# Designing a minibinder for lactose-specific enzyme IIA

The target is the lactose-specific phosphotransferase enzyme IIA component from Gammaproteobacteria, part of a system that couples sugar uptake to phosphorylation. The site is a helical surface where nonpolar side chains lie among charged and polar ones, and an 87-residue minibinder meets it with helices 2, 3 and 4. All structures and binding effects here are computed predictions, not measurements.

Target sequence: MNKKISETQIMELICYAGECRSLLMQAIKKAKSFTFDEAEALIAQAEKSLLQAHSQQMALIAADEGEGELPTTIILVHAQDHIMNAVLLFDLAKELIDVYRQISHQSLNCK

Starting binder: SLEASATPAELEVFRQIDENADALQAAGVVADVSDKEMAAVKEALKIILRSLMQKGKNESVQNILQLLKDPDQGADLVKDFRDFLNQ

A model of the two together, with the target as the first chain:
């Protein structure tokens, strides 16, 4: 159609996914040191980055609706892989933080 | 050019992109990225981070500059940009 997918928007999406991954790794490190307020703040920042990536992806999909060239479609698939990896890491990071929180806050009731 | 119209804040971000990308190259973590490819990646990063600054996404800009310092995550970002630009 008349719309073009901006290379800038795709590269921004890649940046947002990278940002999300970096923040999640930092959150895990904070949880390992039992600094959970900081870990949760990093998770909240990571979620913002992920939402930005999703929003950009949805705008790109809408702009490319049946009108995109094959290379552009392939690029969107690659961008989606970055987002899905960040989603998986987001879920894992939250689970790891919960584990470390239980270790730190309890004389464990494992006896 | 990018630098000729840049604000002082944008110029500082551009400097940090160059510095952090050069450090990755010196550390050998992007050995399969040619000098020509790295120049293109730096330019693309400058365009993207300026765009984010203009949108008021300054937290993201700082987070991306910080991730570019990380030998593993910075190398991944450089290679992602290299791969995208080579398509």
């Amino acid at each position: 159609m008349n719309k073009k997918i901006s290379e800038t928007q795709i590269m921004e999406l890649i940046c947002y996914a990278g940002e999300c991954r970096s923040l999640l790794m930092q959150a895990i490190k904070k949880a390992k040191s039992f600094t959970f307020d900081e870990a949760e703040a990093l998770i909240a920042q990571a979620e913002k980055s992920l939402l930005q990536a999703h929003s950009q992806q949805m705008a790109l999909i809408a702009a490319d609706e049946g009108e995109g060239e094959l290379p552009t479609t392939i690029i969107l698939v690659h961008a989606q892989d970055h987002i899905m990896n960040a989603v998986l890491l987001f879920d894992l990071a939250k689970e790891l933080i919960d584990v470390y929180r239980q270790i730190s806050h309890q004389s464990l009731n494992c006896k | 050019s990018l630098e000729a119209s840049a604000t002082p804040a944008e110029l500082e971000v551009f400097r940090q992109i160059d510095e952090n990308a050069d450090a990755l190259q010196a550390a050998g973590v992007v050995a399969d990225v040619s000098d020509k490819e790295m120049a293109a990646v730096k330019e693309a990063l400058k365009i993207i981070l300026r765009s984010l600054m203009q949108k008021g996404k300054n937290e993201s800009v700082q987070n991306i500059l910080q991730l570019l310092k990380d030998p593993d995550q910075g190398a991944d970002l450089v290679k992602d940009f290299r791969d995208f630009l080579n398509q």

Every mutation is in the binder, and each variant is made from, and compared with, the best design so far.

## Around the target's Met11 and Glu19

Does Ala44→Val compromise recognition of the target?

Result: Yes, predicted recognition is compromised. Ala44, in helix 2, rests against the target's Met11. The valine variant has no reliable bound model, so its contacts are unknown. Its branched side chain may crowd the spot or suit the helix less well. Alanine stays.

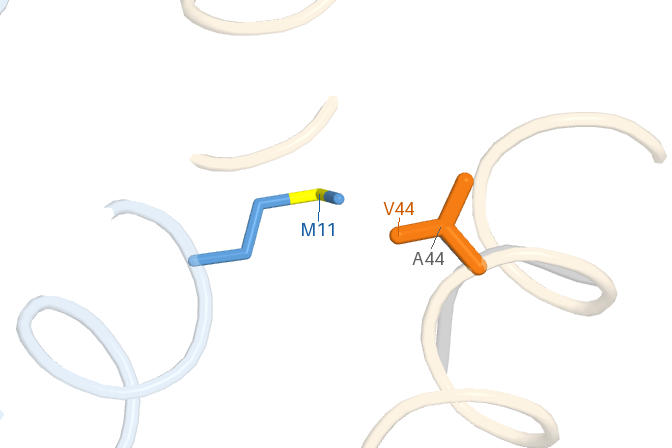
Ala44→Val laid onto the earlier design's pose, with the old side chain gray, the new one orange and the target's Met11 blue. In every panel, a dashed line is a polar contact in that particular model; only those that persist from model to model count as bonds in the text.

Does Phe84→Met improve complementarity at the interface?

Result: No, predicted binding worsens. Phe84, in helix 4, lies against the target's Glu7, Ile10, Met11 and Ile75. With methionine, the binder cannot be placed with confidence. A flexible, unbranched chain may fill this largely nonpolar patch poorly, and phenylalanine is retained.

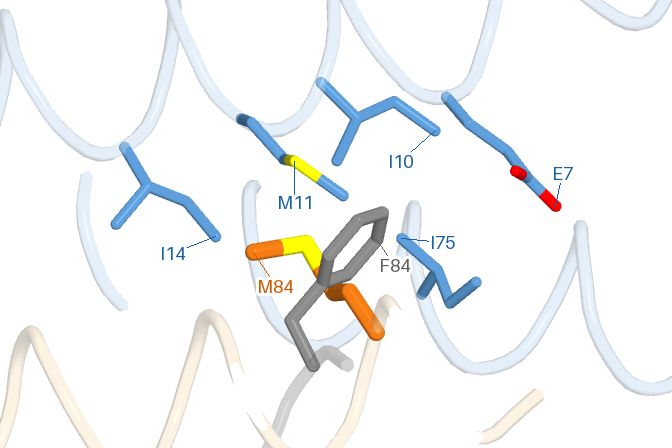
Phe84→Met beside the target's Glu7, Ile10, Met11, Ile14 and Ile75.

Does binding get worse or better with Ser60→Pro?

Result: Worse, the prediction suggests. Ser60, in helix 3, hydrogen-bonds to the target's Glu19. Proline lacks the hydroxyl and can distort a helix. Either could explain the loss, though there is no dependable model of the complex to check. Serine stays.

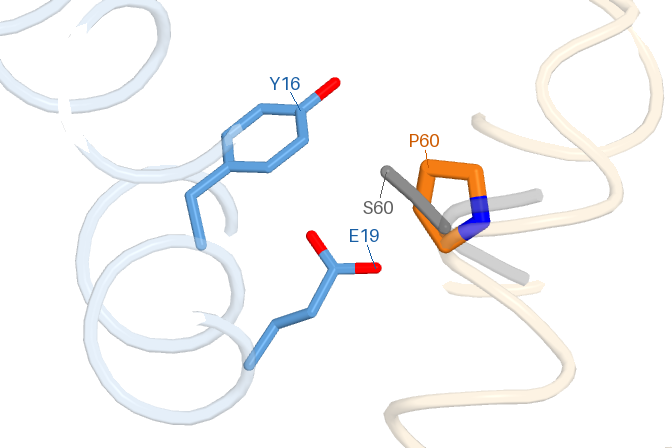
Ser60→Pro near the target's Tyr16 and Glu19.

## Along the binder's helices 2 and 4

Quick check on Leu52→Val: gain, loss, or wash?

Result: A predicted gain. Leu52, in helix 2, touches the target's Glu12 and Tyr16, whereas valine in this model reaches only Glu12. Elsewhere, binder Asp80 gains a hydrogen bond to target His82 and binder Gln87 meets target Ile75, while binder Gln73 loses a hydrogen bond to target Ser22. The shorter side chain may let the helices settle differently. Val52 is carried forward.

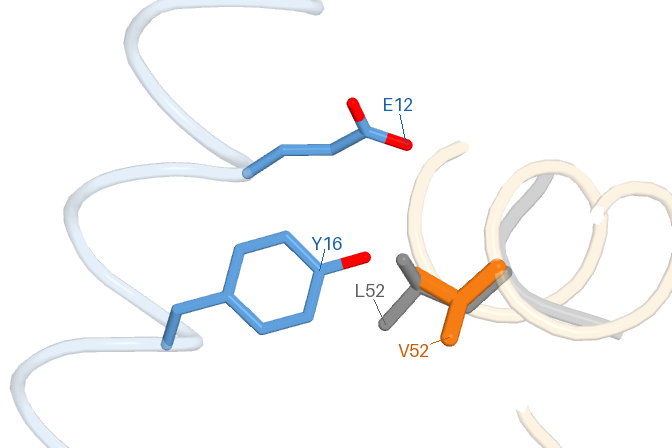
Leu52→Val beside the target's Glu12 and Tyr16.

How does Asp76→Arg fare compared with the best design so far?

Result: It is predicted to fare far better. Asp76, in helix 4, forms a salt bridge with the target's Arg21. The new arginine lies against that same residue, bringing two positive charges together. The binder also loses Ala44's contact with target Met11, Gln73's hydrogen bond to the backbone of target Ser22, and Asp80's bond to target His82. These contacts do not explain the large gain. Arg76 is carried forward.

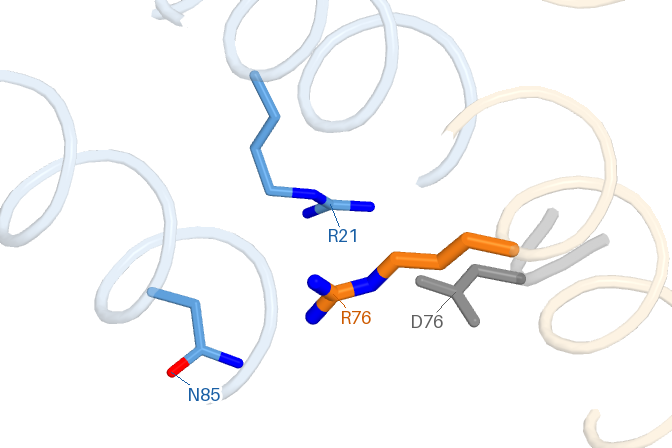
Asp76→Arg with the target's Arg21 and Asn85.

Any binding benefit from Ile48→Ala?

Result: Yes, a predicted benefit. Ile48, in helix 2, spans the target's Thr8, Met11 and Glu12, and alanine keeps only Met11. In exchange, binder Ile47 reaches Met11, and binder Ser51 and Lys55 settle against Glu12. Removing bulk plausibly lets the rest of the helix approach the target. Ala48 joins Val52 and Arg76 in the best design so far.

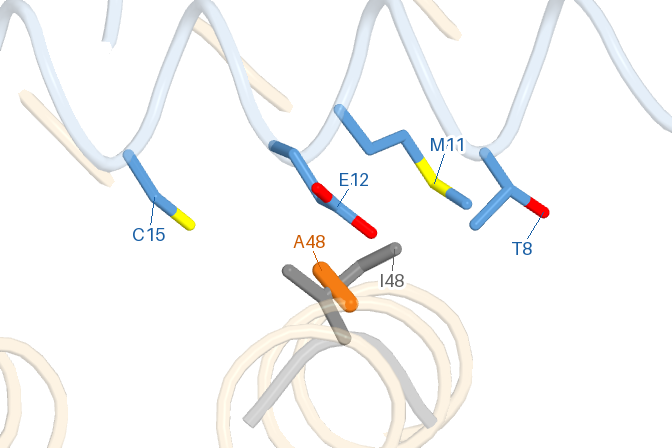
Ile48→Ala among the target's Thr8, Met11, Glu12 and Cys15.

Does Leu49→Ile compromise recognition of the target?

Result: No, predicted recognition is essentially unaffected. Leu49, in helix 2, only grazes the target's Cys15, and isoleucine makes no consistent contact. There seems to be little at stake at this position, and leucine stays.

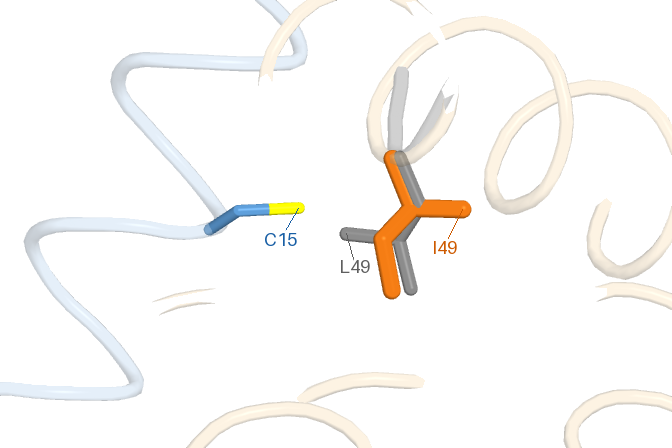
Leu49→Ile near the target's Cys15.

## Facing the target's Gly18 to Ser22

Does Leu67→His improve complementarity at the interface?

Result: No, modelled binding worsens. Leu67, in helix 3, covers the target's Gly18 and Ser22. Histidine keeps both contacts and adds hydrogen bonds to Ser22 and the backbone of Gly18. Binder Gln87 also gains a hydrogen bond to target His78, but packing is lost between binder Lys55 and target Glu12, and between binder Leu77 and target Ile14. The new bonds may not repay the cost of stripping water from a polar ring. Leucine is retained.

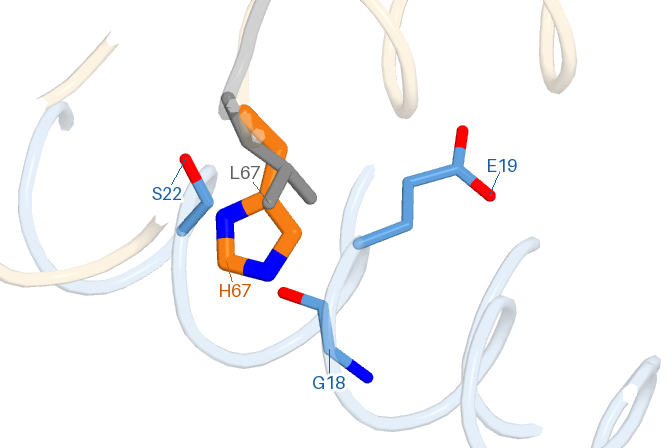
Leu67→His with the target's Gly18, Glu19 and Ser22.

Is binding worse or better with Leu67→Lys?

Result: Far worse, by prediction. The binder adopts a different pose, in which lysine leaves the target's Gly18 and Ser22 and merely brushes the target's Asp81 and Met84. As with histidine, the likely lesson is that the surface over these small residues prefers a nonpolar cover, and a charge would be especially costly to bury. Leucine stays.

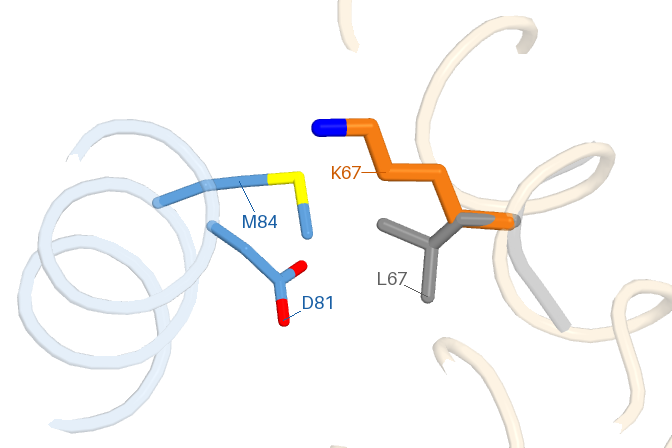
Leu67→Lys near the target's Asp81 and Met84, with the old binder laid onto the new pose.

Is Gln73→Asp a gain, a loss, or a wash?

Result: A predicted wash. Gln73, in helix 4, touches the target's Ser22. Aspartate keeps that contact, hydrogen-bonds to the serine and forms a salt bridge with target Arg21. However, binder Asp80 loses its own bridge to Arg21, and binder Leu67 and Leu77 lose contact with target Gly18 and Ile14, respectively. The changes appear to cancel, and glutamine remains.

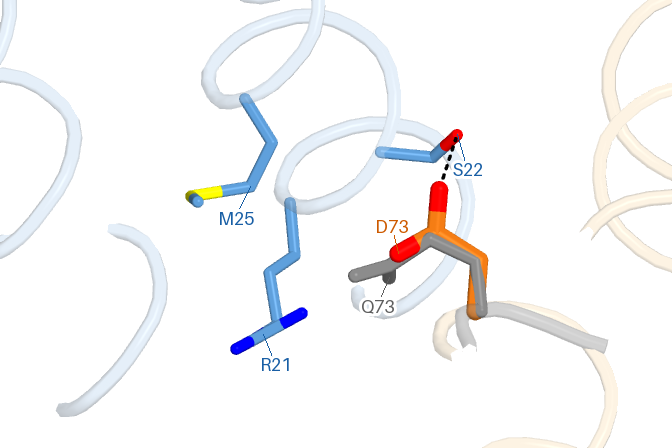
Gln73→Asp beside the target's Arg21, Ser22 and Met25.

How does Leu67→Met compare with the best design so far?

Result: It is predicted to fare about equally. Like leucine, methionine covers the target's Gly18 and Ser22, and it also reaches Glu19, while binder Leu77 loses touch with target Ile14. Set beside histidine and lysine, this suggests that nonpolar character matters more here than exact shape. The mutation is not kept.

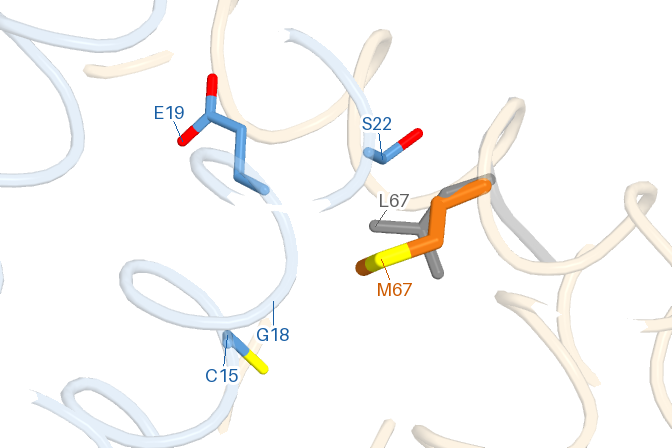
Leu67→Met with the target's Cys15, Gly18, Glu19 and Ser22.

Any binding benefit from Asn63→Gln?

Result: None, it is a predicted liability. Asn63, in helix 3, both touches and hydrogen-bonds to the target's Glu19. Glutamine keeps the contact without the bond, probably because its extra methylene misplaces the amide. Binder Arg76 gains a hydrogen bond to target Asn85 and binder Phe84 meets target His78, while binder Lys55 loses its packing against target Glu12. Asparagine stays.

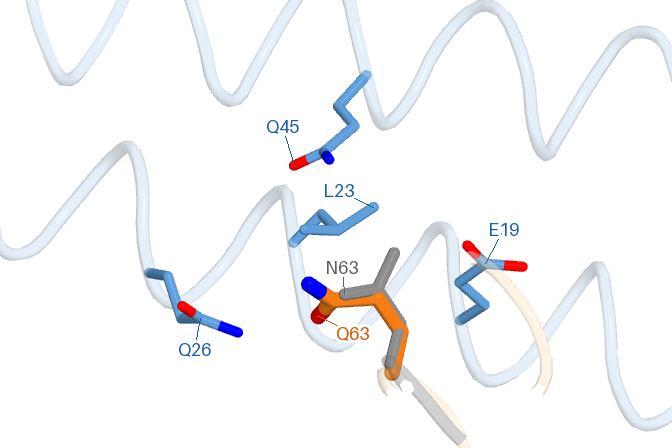
Asn63→Gln with the target's Glu19, Leu23, Gln26 and Gln45.

## The binder's helix 4 and the bridge to target Glu12

Does Phe84→Leu compromise recognition of the target?

Result: No, computed recognition is about the same. Phe84 now contacts the target's Glu7, Ile10, Met11 and Ile14, and leucine keeps only the isoleucines. Binder Gln87 gains a hydrogen bond to target His78, while binder Lys55 no longer lies against target Glu12. An aromatic ring therefore seems optional. Branched leucine may fit better than methionine, although methionine was tried in the starting design, so the comparison is indirect. Phe84 remains.

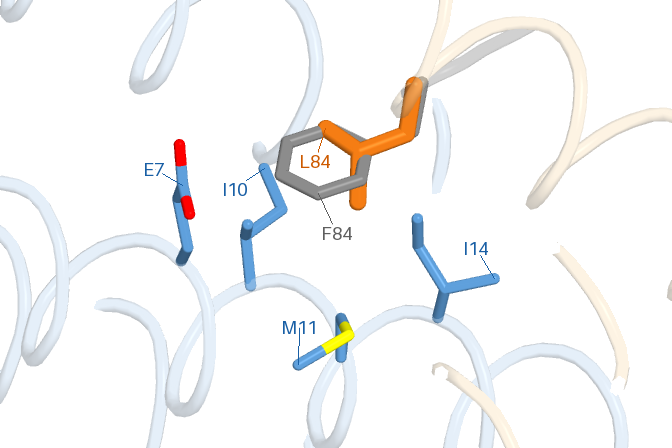
Phe84→Leu beside the target's Glu7, Ile10, Met11 and Ile14.

Does Phe81→Ala improve complementarity with the target?

Result: No, predicted binding is roughly unchanged. Phe81, in helix 4, sits on the target's Met11, Ile14 and Cys15, while alanine reaches only Met11. Helix 2 rearranges its contacts: binder Ala44 and Leu45 meet Met11, binder Ile47 moves from Met11 to target Thr8, and binder Ser51 and Lys55 lose their packing against target Glu12. This repacking may make up for the missing ring. The mutation is not carried forward.

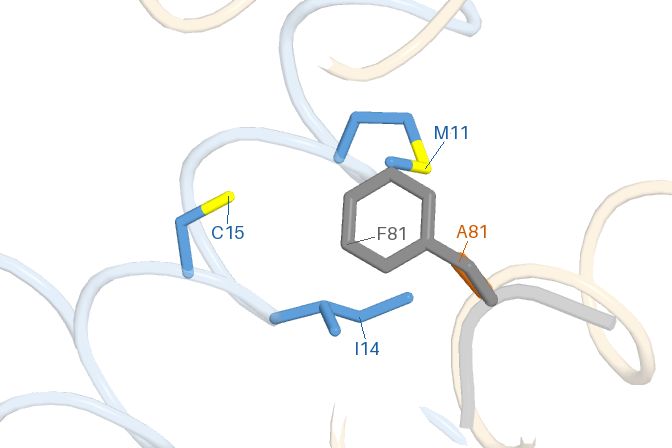
Phe81→Ala with the target's Met11, Ile14 and Cys15.

Does binding get worse or better with Asp80→Tyr?

Result: Far worse, according to the prediction. Asp80, in helix 4, forms a salt bridge with the target's Arg21 and touches its His82. Tyrosine keeps His82 and reaches target Ile14 but gives up the bridge, and binder Gln87 loses contact with target His78. The negative charge may be valuable because binder Arg76 sits so close to Arg21, though tyrosine's bulk could also be to blame. Aspartate stays.

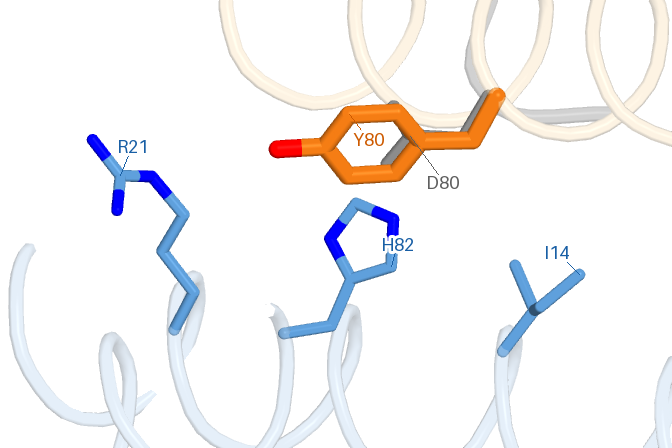
Asp80→Tyr among the target's Ile14, Arg21 and His82.

Quick check on Lys55→Thr: gain, loss, or wash?

Result: A computed wash. Lys55, in helix 2, lies along the target's Glu12 and forms a salt bridge with it, whereas threonine has no lasting contact with the target. The bridge may be worth little because water competes for both charges. Lysine is retained.

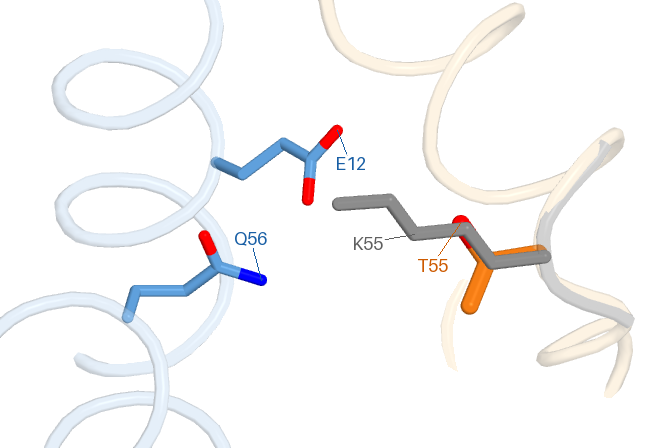
Lys55→Thr near the target's Glu12 and Gln56.

How does Gln73→Met fare against the best design so far?

Result: About equally, in the prediction. Glutamine touches only the target's Ser22, while methionine extends across Arg21, Ser22 and Met25. Binder Asp80 loses its salt bridge to Arg21, as it does with aspartate at position 73, which may offset the broader contact. Glutamine stays.

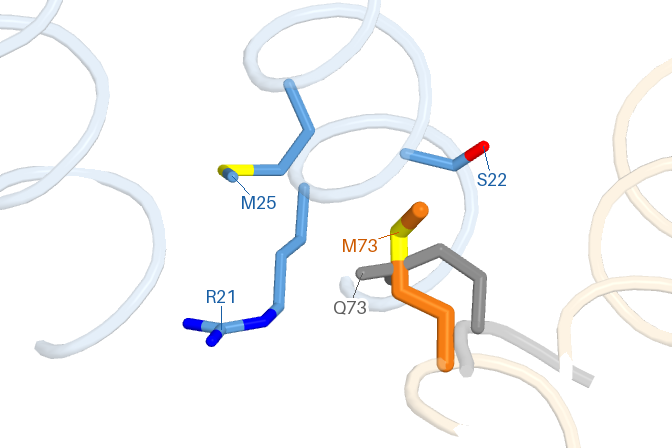
Gln73→Met beside the target's Arg21, Ser22 and Met25.

## The interface as a whole

The best design overall carries Ile48→Ala + Leu52→Val + Asp76→Arg. It is predicted to bind far better than the starting binder, and its interface is modelled with confidence.

Final binder: SLEASATPAELEVFRQIDENADALQAAGVVADVSDKEMAAVKEALKIALRSVMQKGKNESVQNILQLLKDPDQGARLVKDFRDFLNQ

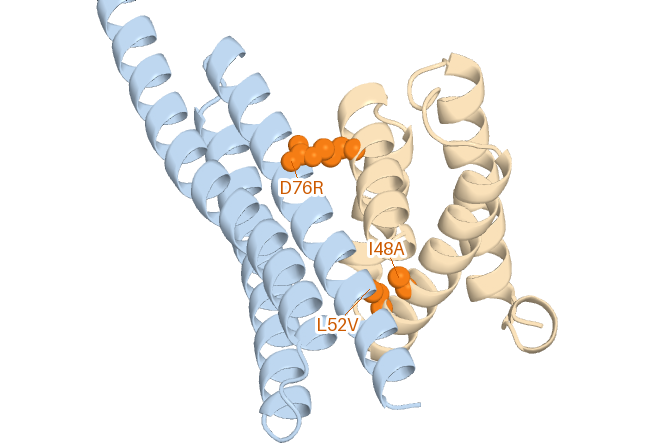
The final complex, with the target pale blue, the binder pale orange and the side chains that differ from the start as orange spheres.

What does this target want from a binder?

Along helix 2, the predictions favor compact side chains: alanine at 48 against target Met11, and valine at 52, which touches target Glu12 and Tyr16 in the final model. Alanine is also preferred to valine at 44. In helix 3, they favor short hydrogen-bonding partners for target Glu19, namely Ser60 and Asn63, and a nonpolar leucine or methionine at 67 over target Gly18 and Ser22.

In helix 4, they favor Asp80 paired with target Arg21, and arginine over aspartate at 76, though the contacts leave that preference unexplained. Phenylalanine or leucine at 84 suits the patch around target Ile10 and Ile14. Binder positions 49, 55, 73 and 81 tolerate the mutations tried, each taken singly.

The predictions argue against proline at 60, glutamine at 63, histidine at 67 and methionine at 84, and most strongly against lysine at 67 and tyrosine at 80.